The target is an AsnC family transcriptional regulator from Cupriavidus.

Target sequence: MPLPTLQLALRLDRADVFGSLEWVLASARRTGLALRQLQVDSERGHMVNLCCEAPAADLLHLFVRRVGYGVEVEVVDAEFSDDVDMLLVGCVEVEAEAAHA

Starting nanobody binder, numbered sequentially along the chain: QLQLVESGGGLVQAGGSMRLSCAASGTGGLDVAGWHRQAPGKQRELVARIEFNKLYYDDSVKGRFTISRDNTKNTVYLQMNSLKVEDTAVYYCAAYDVARGLRLDAPDYWGQGTQVTVSS

In silico complex, binder last:
Amino acid sequence: MPLPTLQLALRLDRADVFGSLEWVLASARRTGLALRQLQVDSERGHMVNLCCEAPAADLLHLFVRRVGYGVEVEVVDAEFSDDVDMLLVGCVEVEAEAAHA
Amino acid sequence: QLQLVESGGGLVQAGGSMRLSCAASGTGGLDVAGWHRQAPGKQRELVARIEFNKLYYDDSVKGRFTISRDNTKNTVYLQMNSLKVEDTAVYYCAAYDVARGLRLDAPDYWGQGTQVTVSS
Repeated sequence: MPLPTLQLALRLDRADVFGSLEWVLASARRTGLALRQLQVDSERGHMVNLCCEAPAADLLHLFVRRVGYGVEVEVVDAEFSDDVDMLLVGCVEVEAEAAHA
Repeated sequence: QLQLVESGGGLVQAGGSMRLSCAASGTGGLDVAGWHRQAPGKQRELVARIEFNKLYYDDSVKGRFTISRDNTKNTVYLQMNSLKVEDTAVYYCAAYDVARGLRLDAPDYWGQGTQVTVSS
């Protein structure tokens, strides 16, 4: 069975993007998650997208709760892949090649 | 599953105060929960929301309404002060099942609603 994954979208405090991101990543590490993807888009008010794996879904839920209560971070969206009917859900490359100009 | 039951609504004079309660039962929590209202002839609109430790209010109620949460009672409250006739509406408690995902514009659970009527 594939490992549980979390796709998480966050808005970081523009006043301390580095500190906020460091705190998020440290929280993921302390929760026992594996970081699979990280995207930072400063054009959208310091939006960050990350995808993590864990050996149990409960760790992902704990992580989202920890980050949600973070002072300098706002959770915008969270998606968990623990449903077998979502066969292609996970930390795969979401955009293969943008062939359109 | 989470069931939400609102209470505390009723009739109040303009300028008065009222406190709504939303008790949750079942599996799940109130880490993300809020209040919406629907006035006659209008669409349901967000009034206030707790997002973990962050509070959000519609501009029309800022300074007059306070949302709060008691995790030991699994209950969310809406304290409404300086009530106006335009606050008359059915108030709905809404909650999110964060364990199944979080999309802030799409609450997962709704209560049955409680009527708040503000008379002049």

Every structure and binding outcome here is a computed prediction, and none has been measured.

## Design 1

Problem: The starting nanobody is the first template, the best design so far. Its CDR3 residues Arg100 and Gly101 graze target Phe80, and Gly101 also brushes target Ala78. What do Arg100His and Gly101Leu do?

Solution: The design is less likely to bind, by the model, and the template stays. No reliable complex is predicted. Leucine may restrict a loop that needs glycine's flexibility, but either mutation could be responsible.

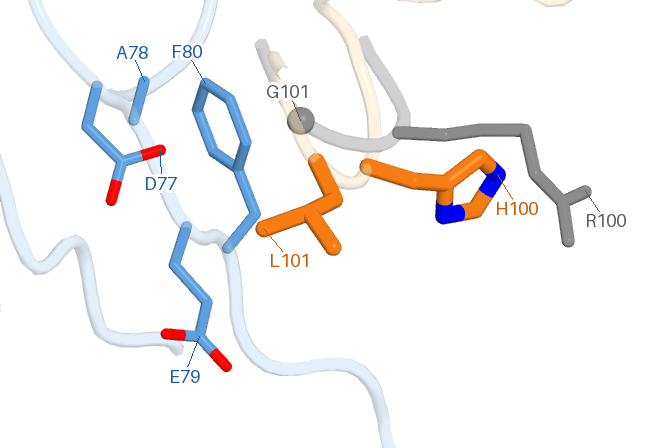
Gly101Leu and Arg100His near target Asp77 to Phe80, with old side chains gray, new ones orange and target residues blue. Dashes in these pictures mark polar contacts in a single prediction; the text goes by what most predictions agree on, which may be fewer bonds.

## Design 2

Problem: Binder Val98, in CDR3, only just reaches target Val64 and Phe80. How does Val98Ile fare?

Solution: By the model, binding is more likely, and Ile98 joins the template. It rests against Val64 on the target's helix. A little more nonpolar bulk probably suits this hydrophobic patch.

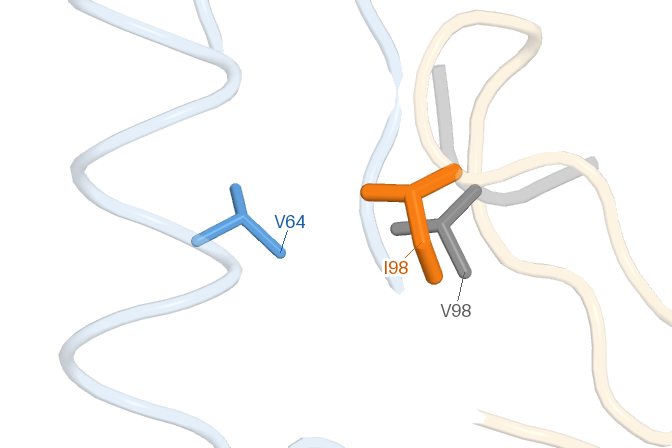
Val98Ile beside target Val64.

## Design 3

Problem: In CDR2, binder Asn53 lies against target Tyr69 and hydrogen-bonds to its backbone, while binder Tyr56 hydrogen-bonds to target Glu74. What follows from Asn53His and Tyr56Pro?

Solution: The model finds this design far less likely to bind, so both mutations are dropped. His53 touches target Tyr69 and Gly70 and bonds to the Gly70 backbone, but Pro56 has no lasting contact. Binder Lys54 also loses its bonds to the backbone of target Gly68 and Gly70, suggesting that proline, histidine or both shift the loop.

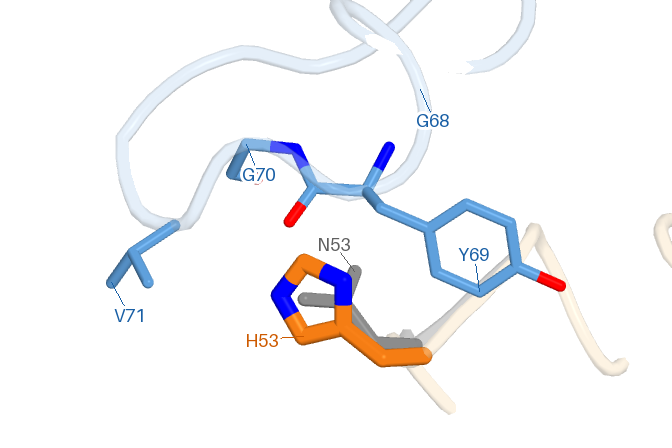
Asn53His near target Gly68 to Val71.

## Design 4

Problem: Binder Lys54 hydrogen-bonds to the backbone of target Gly68, Gly70 and Val73, and binder Gly101 skims target Ala78 and Phe80. What is the effect of Lys54Ala with Gly101Tyr?

Solution: Binding becomes far less likely, by the model, and the template stands. The nanobody has no convincing placement. Alanine cannot donate lysine's side-chain hydrogen bonds, a plausible cause, though the bulky tyrosine may contribute.

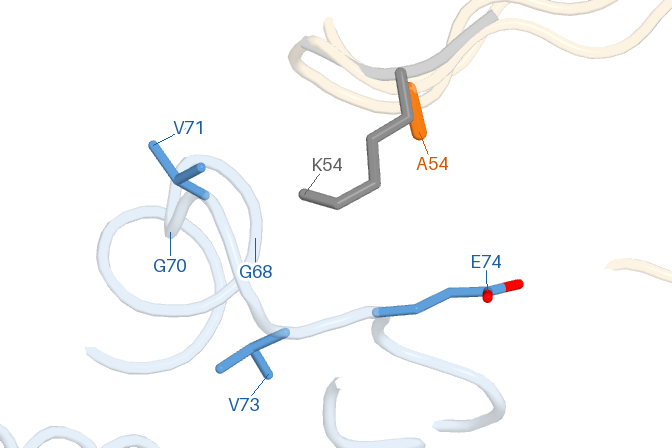
Lys54Ala laid onto the template's pose, near target Gly68, Gly70 and Val73.

## Design 5

Problem: Binder Phe52, in CDR2, nestles against target Gly68, Tyr69 and Val75. How does Phe52Leu compare?

Solution: It is far less likely to bind, by the model, and is set aside. No dependable complex emerges. Leucine is also hydrophobic, so this site between helix and strand probably needs the size or flat face of the ring.

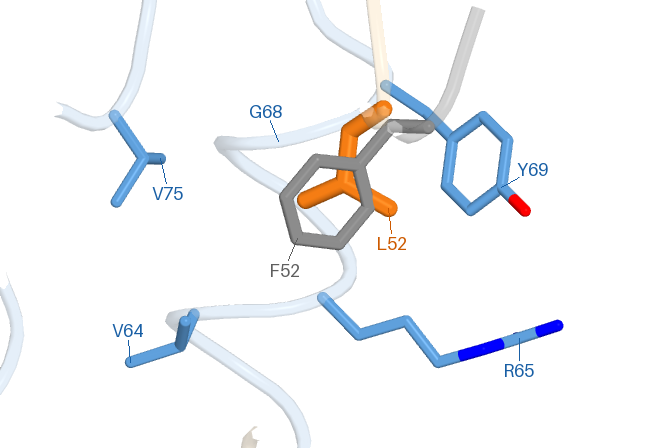
Phe52Leu laid onto the template's pose, near target Gly68, Tyr69 and Val75.

## Design 6

Problem: Binder Gly28 and Ala33, in CDR1, make no consistent contact with the target. What happens with Gly28Val and Ala33Val?

Solution: The model rates the design more likely to bind, and both valines enter the template. Neither holds a target contact, so contacts do not explain the gain. An effect on loop shape is possible.

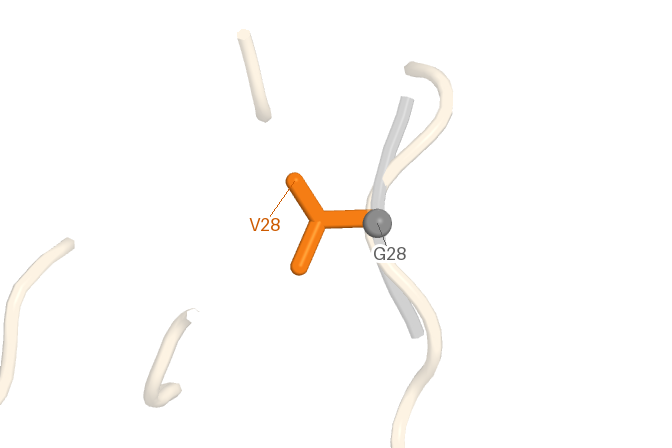
Gly28Val, with no target residue close enough to draw.

## Design 7

Problem: Binder Lys54 bonds to the backbone of target Gly68, Gly70 and Val73. In CDR3, Leu102 leans on target Val75 and shares a backbone hydrogen bond with target Ala78. What do Lys54Arg and Leu102Gly bring?

Solution: This pair is far less likely to bind, by the model, and is not kept. Arg54 trades the backbone bonds for packing and a salt bridge with target Glu74. Gly102 keeps its backbone bond but loses the side-chain contact. Binder Ile98 and Leu104 gain contacts with target Arg65 and Val75, respectively, yet the losses apparently outweigh these gains.

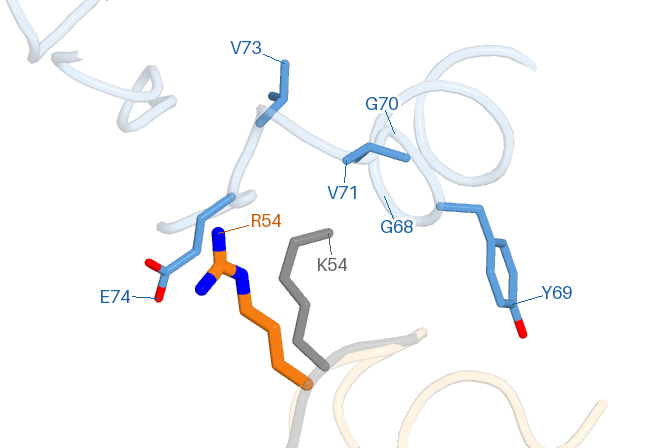
Lys54Arg near target Gly68, Gly70, Val73 and Glu74.

## Design 8

Problem: Binder Phe52 sits against target Gly68, Tyr69 and Val75, while CDR3 Leu104 brushes target Val75 and Val76. How do Phe52Ala and Leu104Val fare?

Solution: The template stays, as the model makes binding far less likely. The bound arrangement is uncertain. Removing the ring is the likelier cause, given Phe52Leu, although Leu104Val is not tested alone.

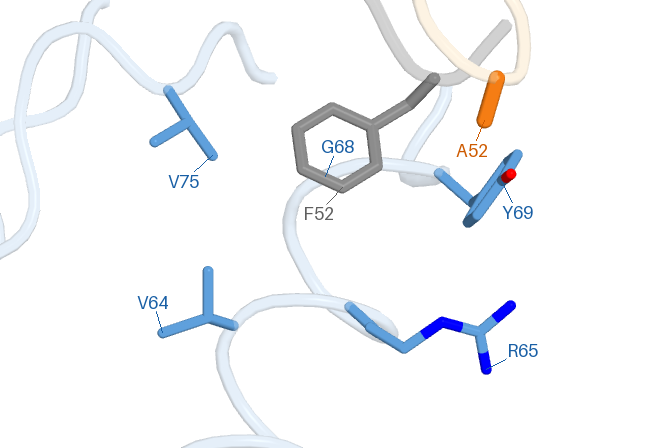
Phe52Ala laid onto the template's pose, near target Gly68, Tyr69 and Val75.

## Design 9

Problem: Binder Asp31, in CDR1, lies against target Arg65 and Tyr69, forming a salt bridge and a hydrogen bond, respectively. In this template, CDR3 Arg103 only grazes target Asp77. What results from Asp31Ser and Arg103Gln?

Solution: By the model, the design is far less likely to bind, and it is discarded. No trustworthy pose is found. Each mutation removes a charge opposite to its target neighbor's, so lost electrostatic pairing is a reasonable explanation.

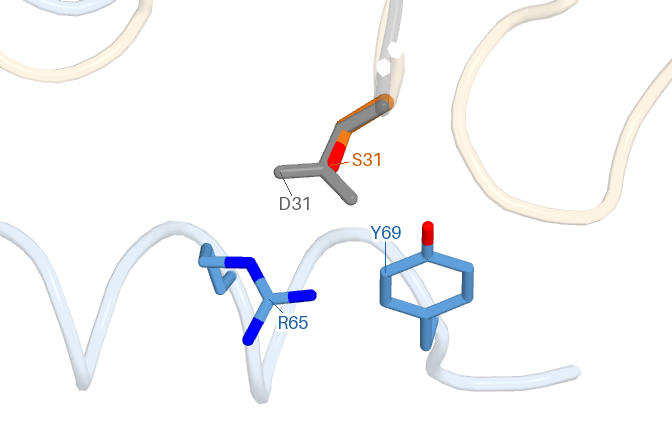
Asp31Ser laid onto the template's pose, beside target Arg65 and Tyr69.

## Design 10

Problem: The ring of binder Phe52 meets target Gly68, Tyr69 and Val75. What does Phe52Asn do?

Solution: It makes binding far less likely, by the model, and Phe52 remains. The prediction settles on no clear complex. A small polar amide probably cannot cover the surface that the ring buries.

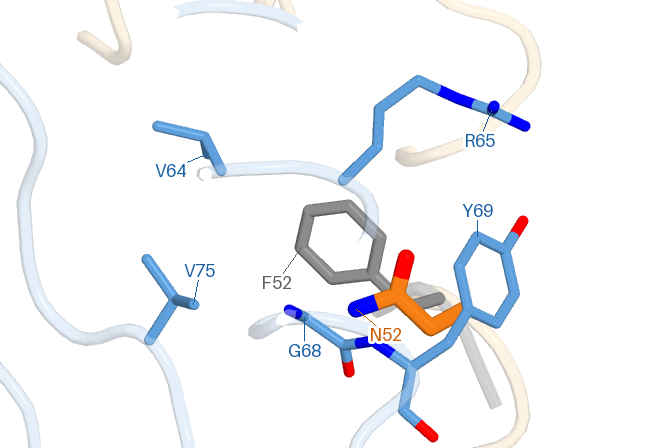
Phe52Asn laid onto the template's pose, near target Gly68, Tyr69 and Val75.

## Design 11

Problem: Binder Asn53 touches target Tyr69 and hydrogen-bonds to its backbone. How does Asn53Trp compare?

Solution: The model judges it far less likely to bind, leaving the template as it is. Its contacts cannot be assigned reliably. Tryptophan may be too large beside this target turn, and is unlikely to reproduce the amide's hydrogen bond.

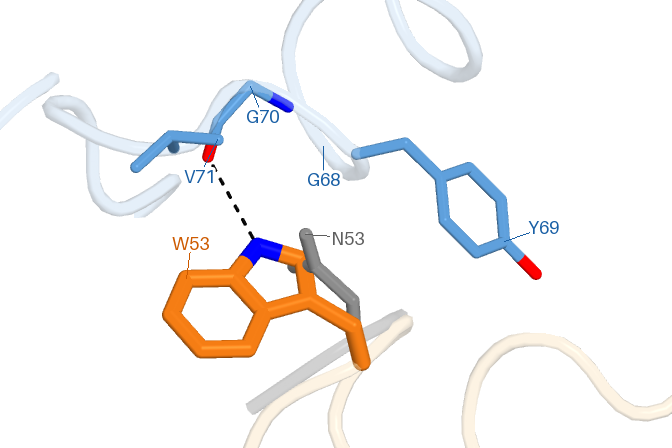
Asn53Trp near target Gly68 to Val71.

## Design 12

Problem: Binder Glu51, in CDR2, sits near the like-charged target Glu74, and binder Lys54 bonds to the backbone of target Gly68, Gly70 and Val73. What follows from Glu51Phe and Lys54Gln?

Solution: The design is far less likely to bind, by the model, and neither mutation is kept. No credible pose results. Any relief of repulsion seems outweighed by the loss of lysine's long, charged side chain, the added ring's bulk, or both.

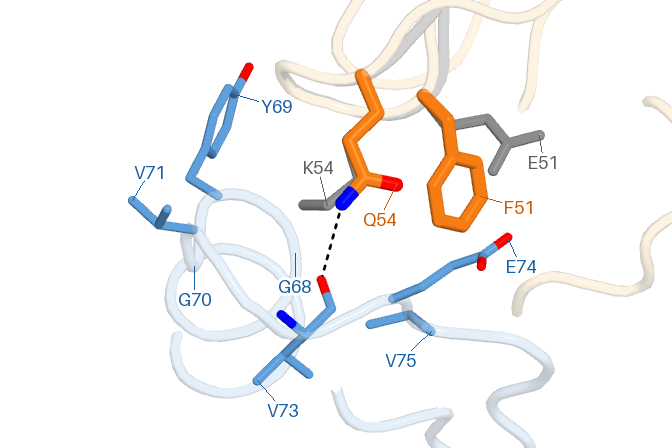
Lys54Gln and Glu51Phe near target Gly68, Gly70, Val73 and Glu74.

## Design 13

Problem: Binder Ile98 rests against target Val64. What is the effect of Ile98His?

Solution: Binding is far less likely, by the model, so Ile98 stays. His98 loses that contact and only grazes target Phe80. A polar ring probably suits this nonpolar patch poorly.

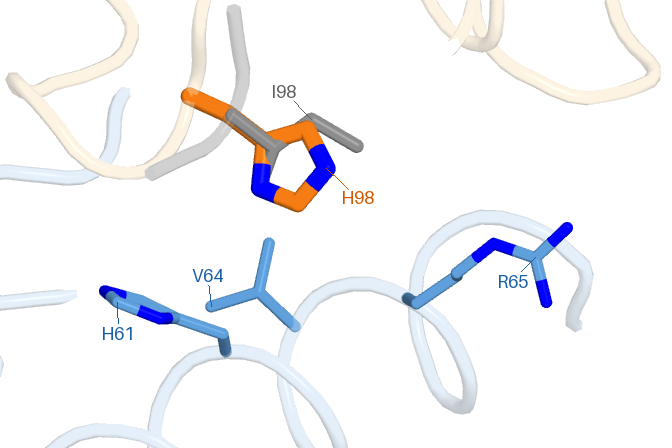
Ile98His near target His61, Val64 and Arg65.

## Design 14

Problem: With binder Ile98 still against target Val64, how does Ile98Leu fare?

Solution: The model finds it about as likely to bind, and the template is unchanged. Leu98 lightly touches target His61 and Phe80, while binder Ala99 loses its contact with target His61. Nonpolar character and size may matter more here than any particular contact.

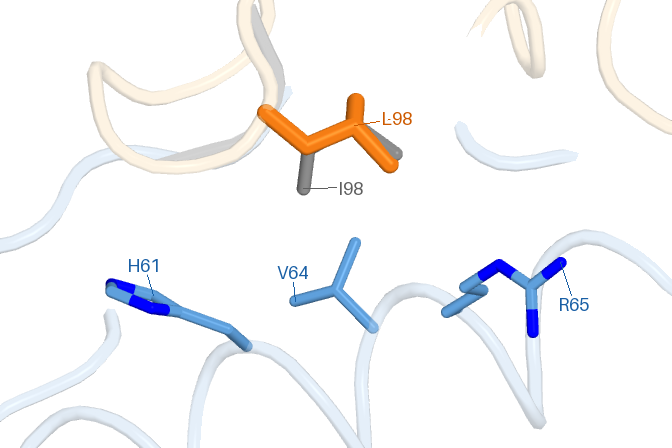
Ile98Leu near target His61, Val64 and Arg65.

## Design 15

Problem: Binder Glu51 lies close to target Glu74, while CDR3 Asp105 has no regular target partner. What do Glu51Asn and Asp105Ser do?

Solution: Together they make binding more likely, by the model, and give the new template. Asn51 hydrogen-bonds to the backbone of target Val75, Ser105 remains without a partner, and binder Arg103 gains a salt bridge with target Glu79. Shedding negative charge probably helps against this acidic strand, though neither mutation can be credited alone.

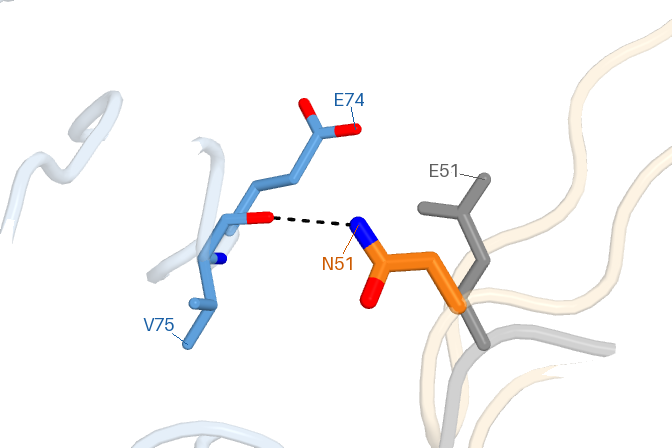
Glu51Asn beside target Glu74 and Val75.

## Design 16

Problem: Binder Phe52 now contacts target Arg65, Gly68, Tyr69 and Val75, and CDR3 Ala99 meets target His61. What happens with Phe52Arg and Ala99Arg?

Solution: By the model, this design is far less likely to bind, and it is dropped. No well-defined complex appears. Loss of the ring could suffice, and added positive charge near target Arg65 may compound it.

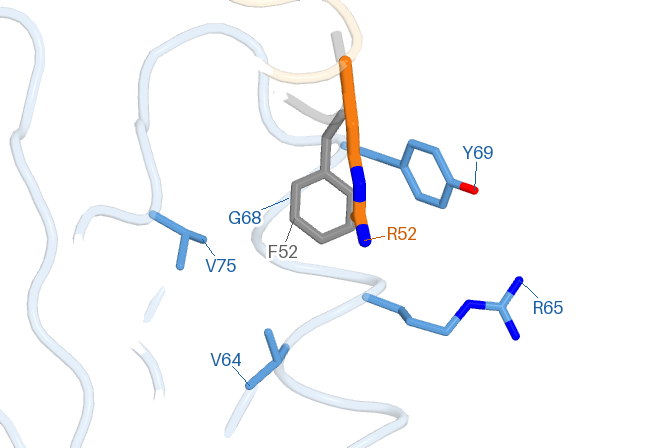
Phe52Arg near target Arg65, Gly68, Tyr69 and Val75.

## Design 17

Problem: Binder Ile98 leans on target Val64 in this template too. How does Ile98Met compare?

Solution: Binding is about equally likely, by the model, and Ile98 is retained. Met98 brushes target His61, Val64 and Phe80. Binder Asn51 gains a hydrogen bond to target Glu74, while binder Arg103 loses its salt bridge with target Glu79. Methionine seems to be another acceptable source of nonpolar bulk.

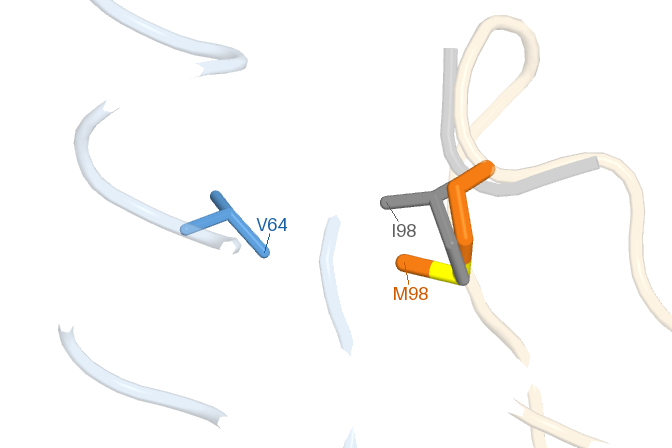
Ile98Met beside target Val64.

## Design 18

Problem: Neither binder Val33 in CDR1 nor Ala106 in CDR3 keeps in contact with the target. What results from Val33Ala and Ala106Ser?

Solution: The model sees little change in the likelihood of binding, so the template stands. Neither new residue engages the target. Restoring Ala33 without apparent cost hints that Gly28Val mattered more in Design 6, but Ala106Ser clouds the comparison.

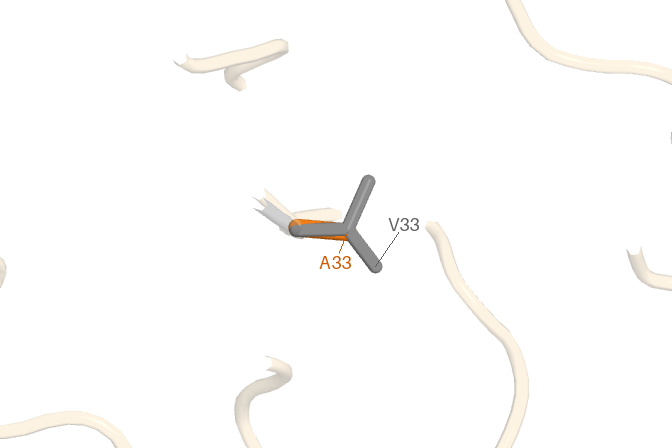
Val33Ala, with no target residue close enough to draw.

## Design 19

Problem: Binder Asn53 touches target Tyr69 and bonds to its backbone, and binder Leu104 now rests on target Val76. How do Asn53Leu and Leu104Trp fare?

Solution: The design is less likely to bind, by the model, and is not adopted. Leu53 touches target Tyr69 and Val71 without the hydrogen bond, and Trp104 has no lasting contact. Binder Lys54 shifts a backbone bond from target Gly70 to Val71, binder Leu102 moves from target Val75 to Ala78, and binder Ile98 reaches target Arg65. The new contacts apparently fail to replace those lost.

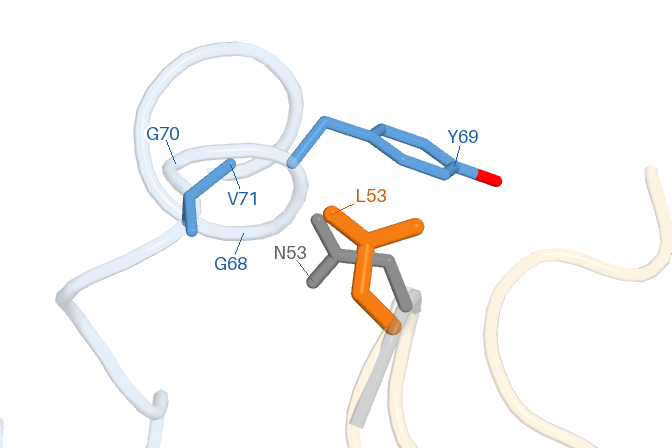
Asn53Leu near target Gly68 to Val71.

## What the target wants

The best overall is Design 15, carrying Gly28Val, Ala33Val, Glu51Asn, Val98Ile and Asp105Ser. By the model, it is far more likely to bind than the starting nanobody, and its interface is predicted with confidence.

Final sequence: QLQLVESGGGLVQAGGSMRLSCAASGTVGLDVVGWHRQAPGKQRELVARINFNKLYYDDSVKGRFTISRDNTKNTVYLQMNSLKVEDTAVYYCAAYDIARGLRLSAPDYWGQGTQVTVSS

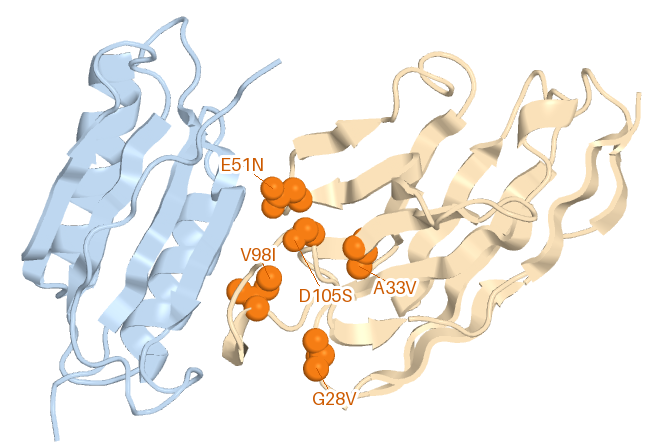
The final complex, with the target pale blue, the binder pale orange and side chains that differ from the start as orange spheres.

The predictions favor a CDR2 that grips the end of the target's helix and the following turn. Binder Phe52 supplies an aromatic ring against target Arg65, Gly68, Tyr69 and Val75, while the compact amide of Asn53 and the long amine of Lys54 hydrogen-bond to the target's backbone. In CDR1, acidic Asp31 pairs with target Arg65.

Along the target's acidic strand, they favor a binder with neutral Asn51 and Ser105, tested only together, and positive Arg103 facing target Asp77 and Glu79. Binder Leu102 and Leu104 cover target Val75 and Val76, with Leu102 also bonding to the backbone of target Ala78. Against the helix, binder position 98 takes isoleucine, leucine or methionine about equally, and binder Ala99 meets target His61.

The predictions argue most directly against replacing binder Phe52, or placing tryptophan at 53 or histidine at 98. Designs that alter binder Asp31, Lys54, Gly101 or Leu102 to Leu104 also fare poorly, though always with a second mutation that may share the blame.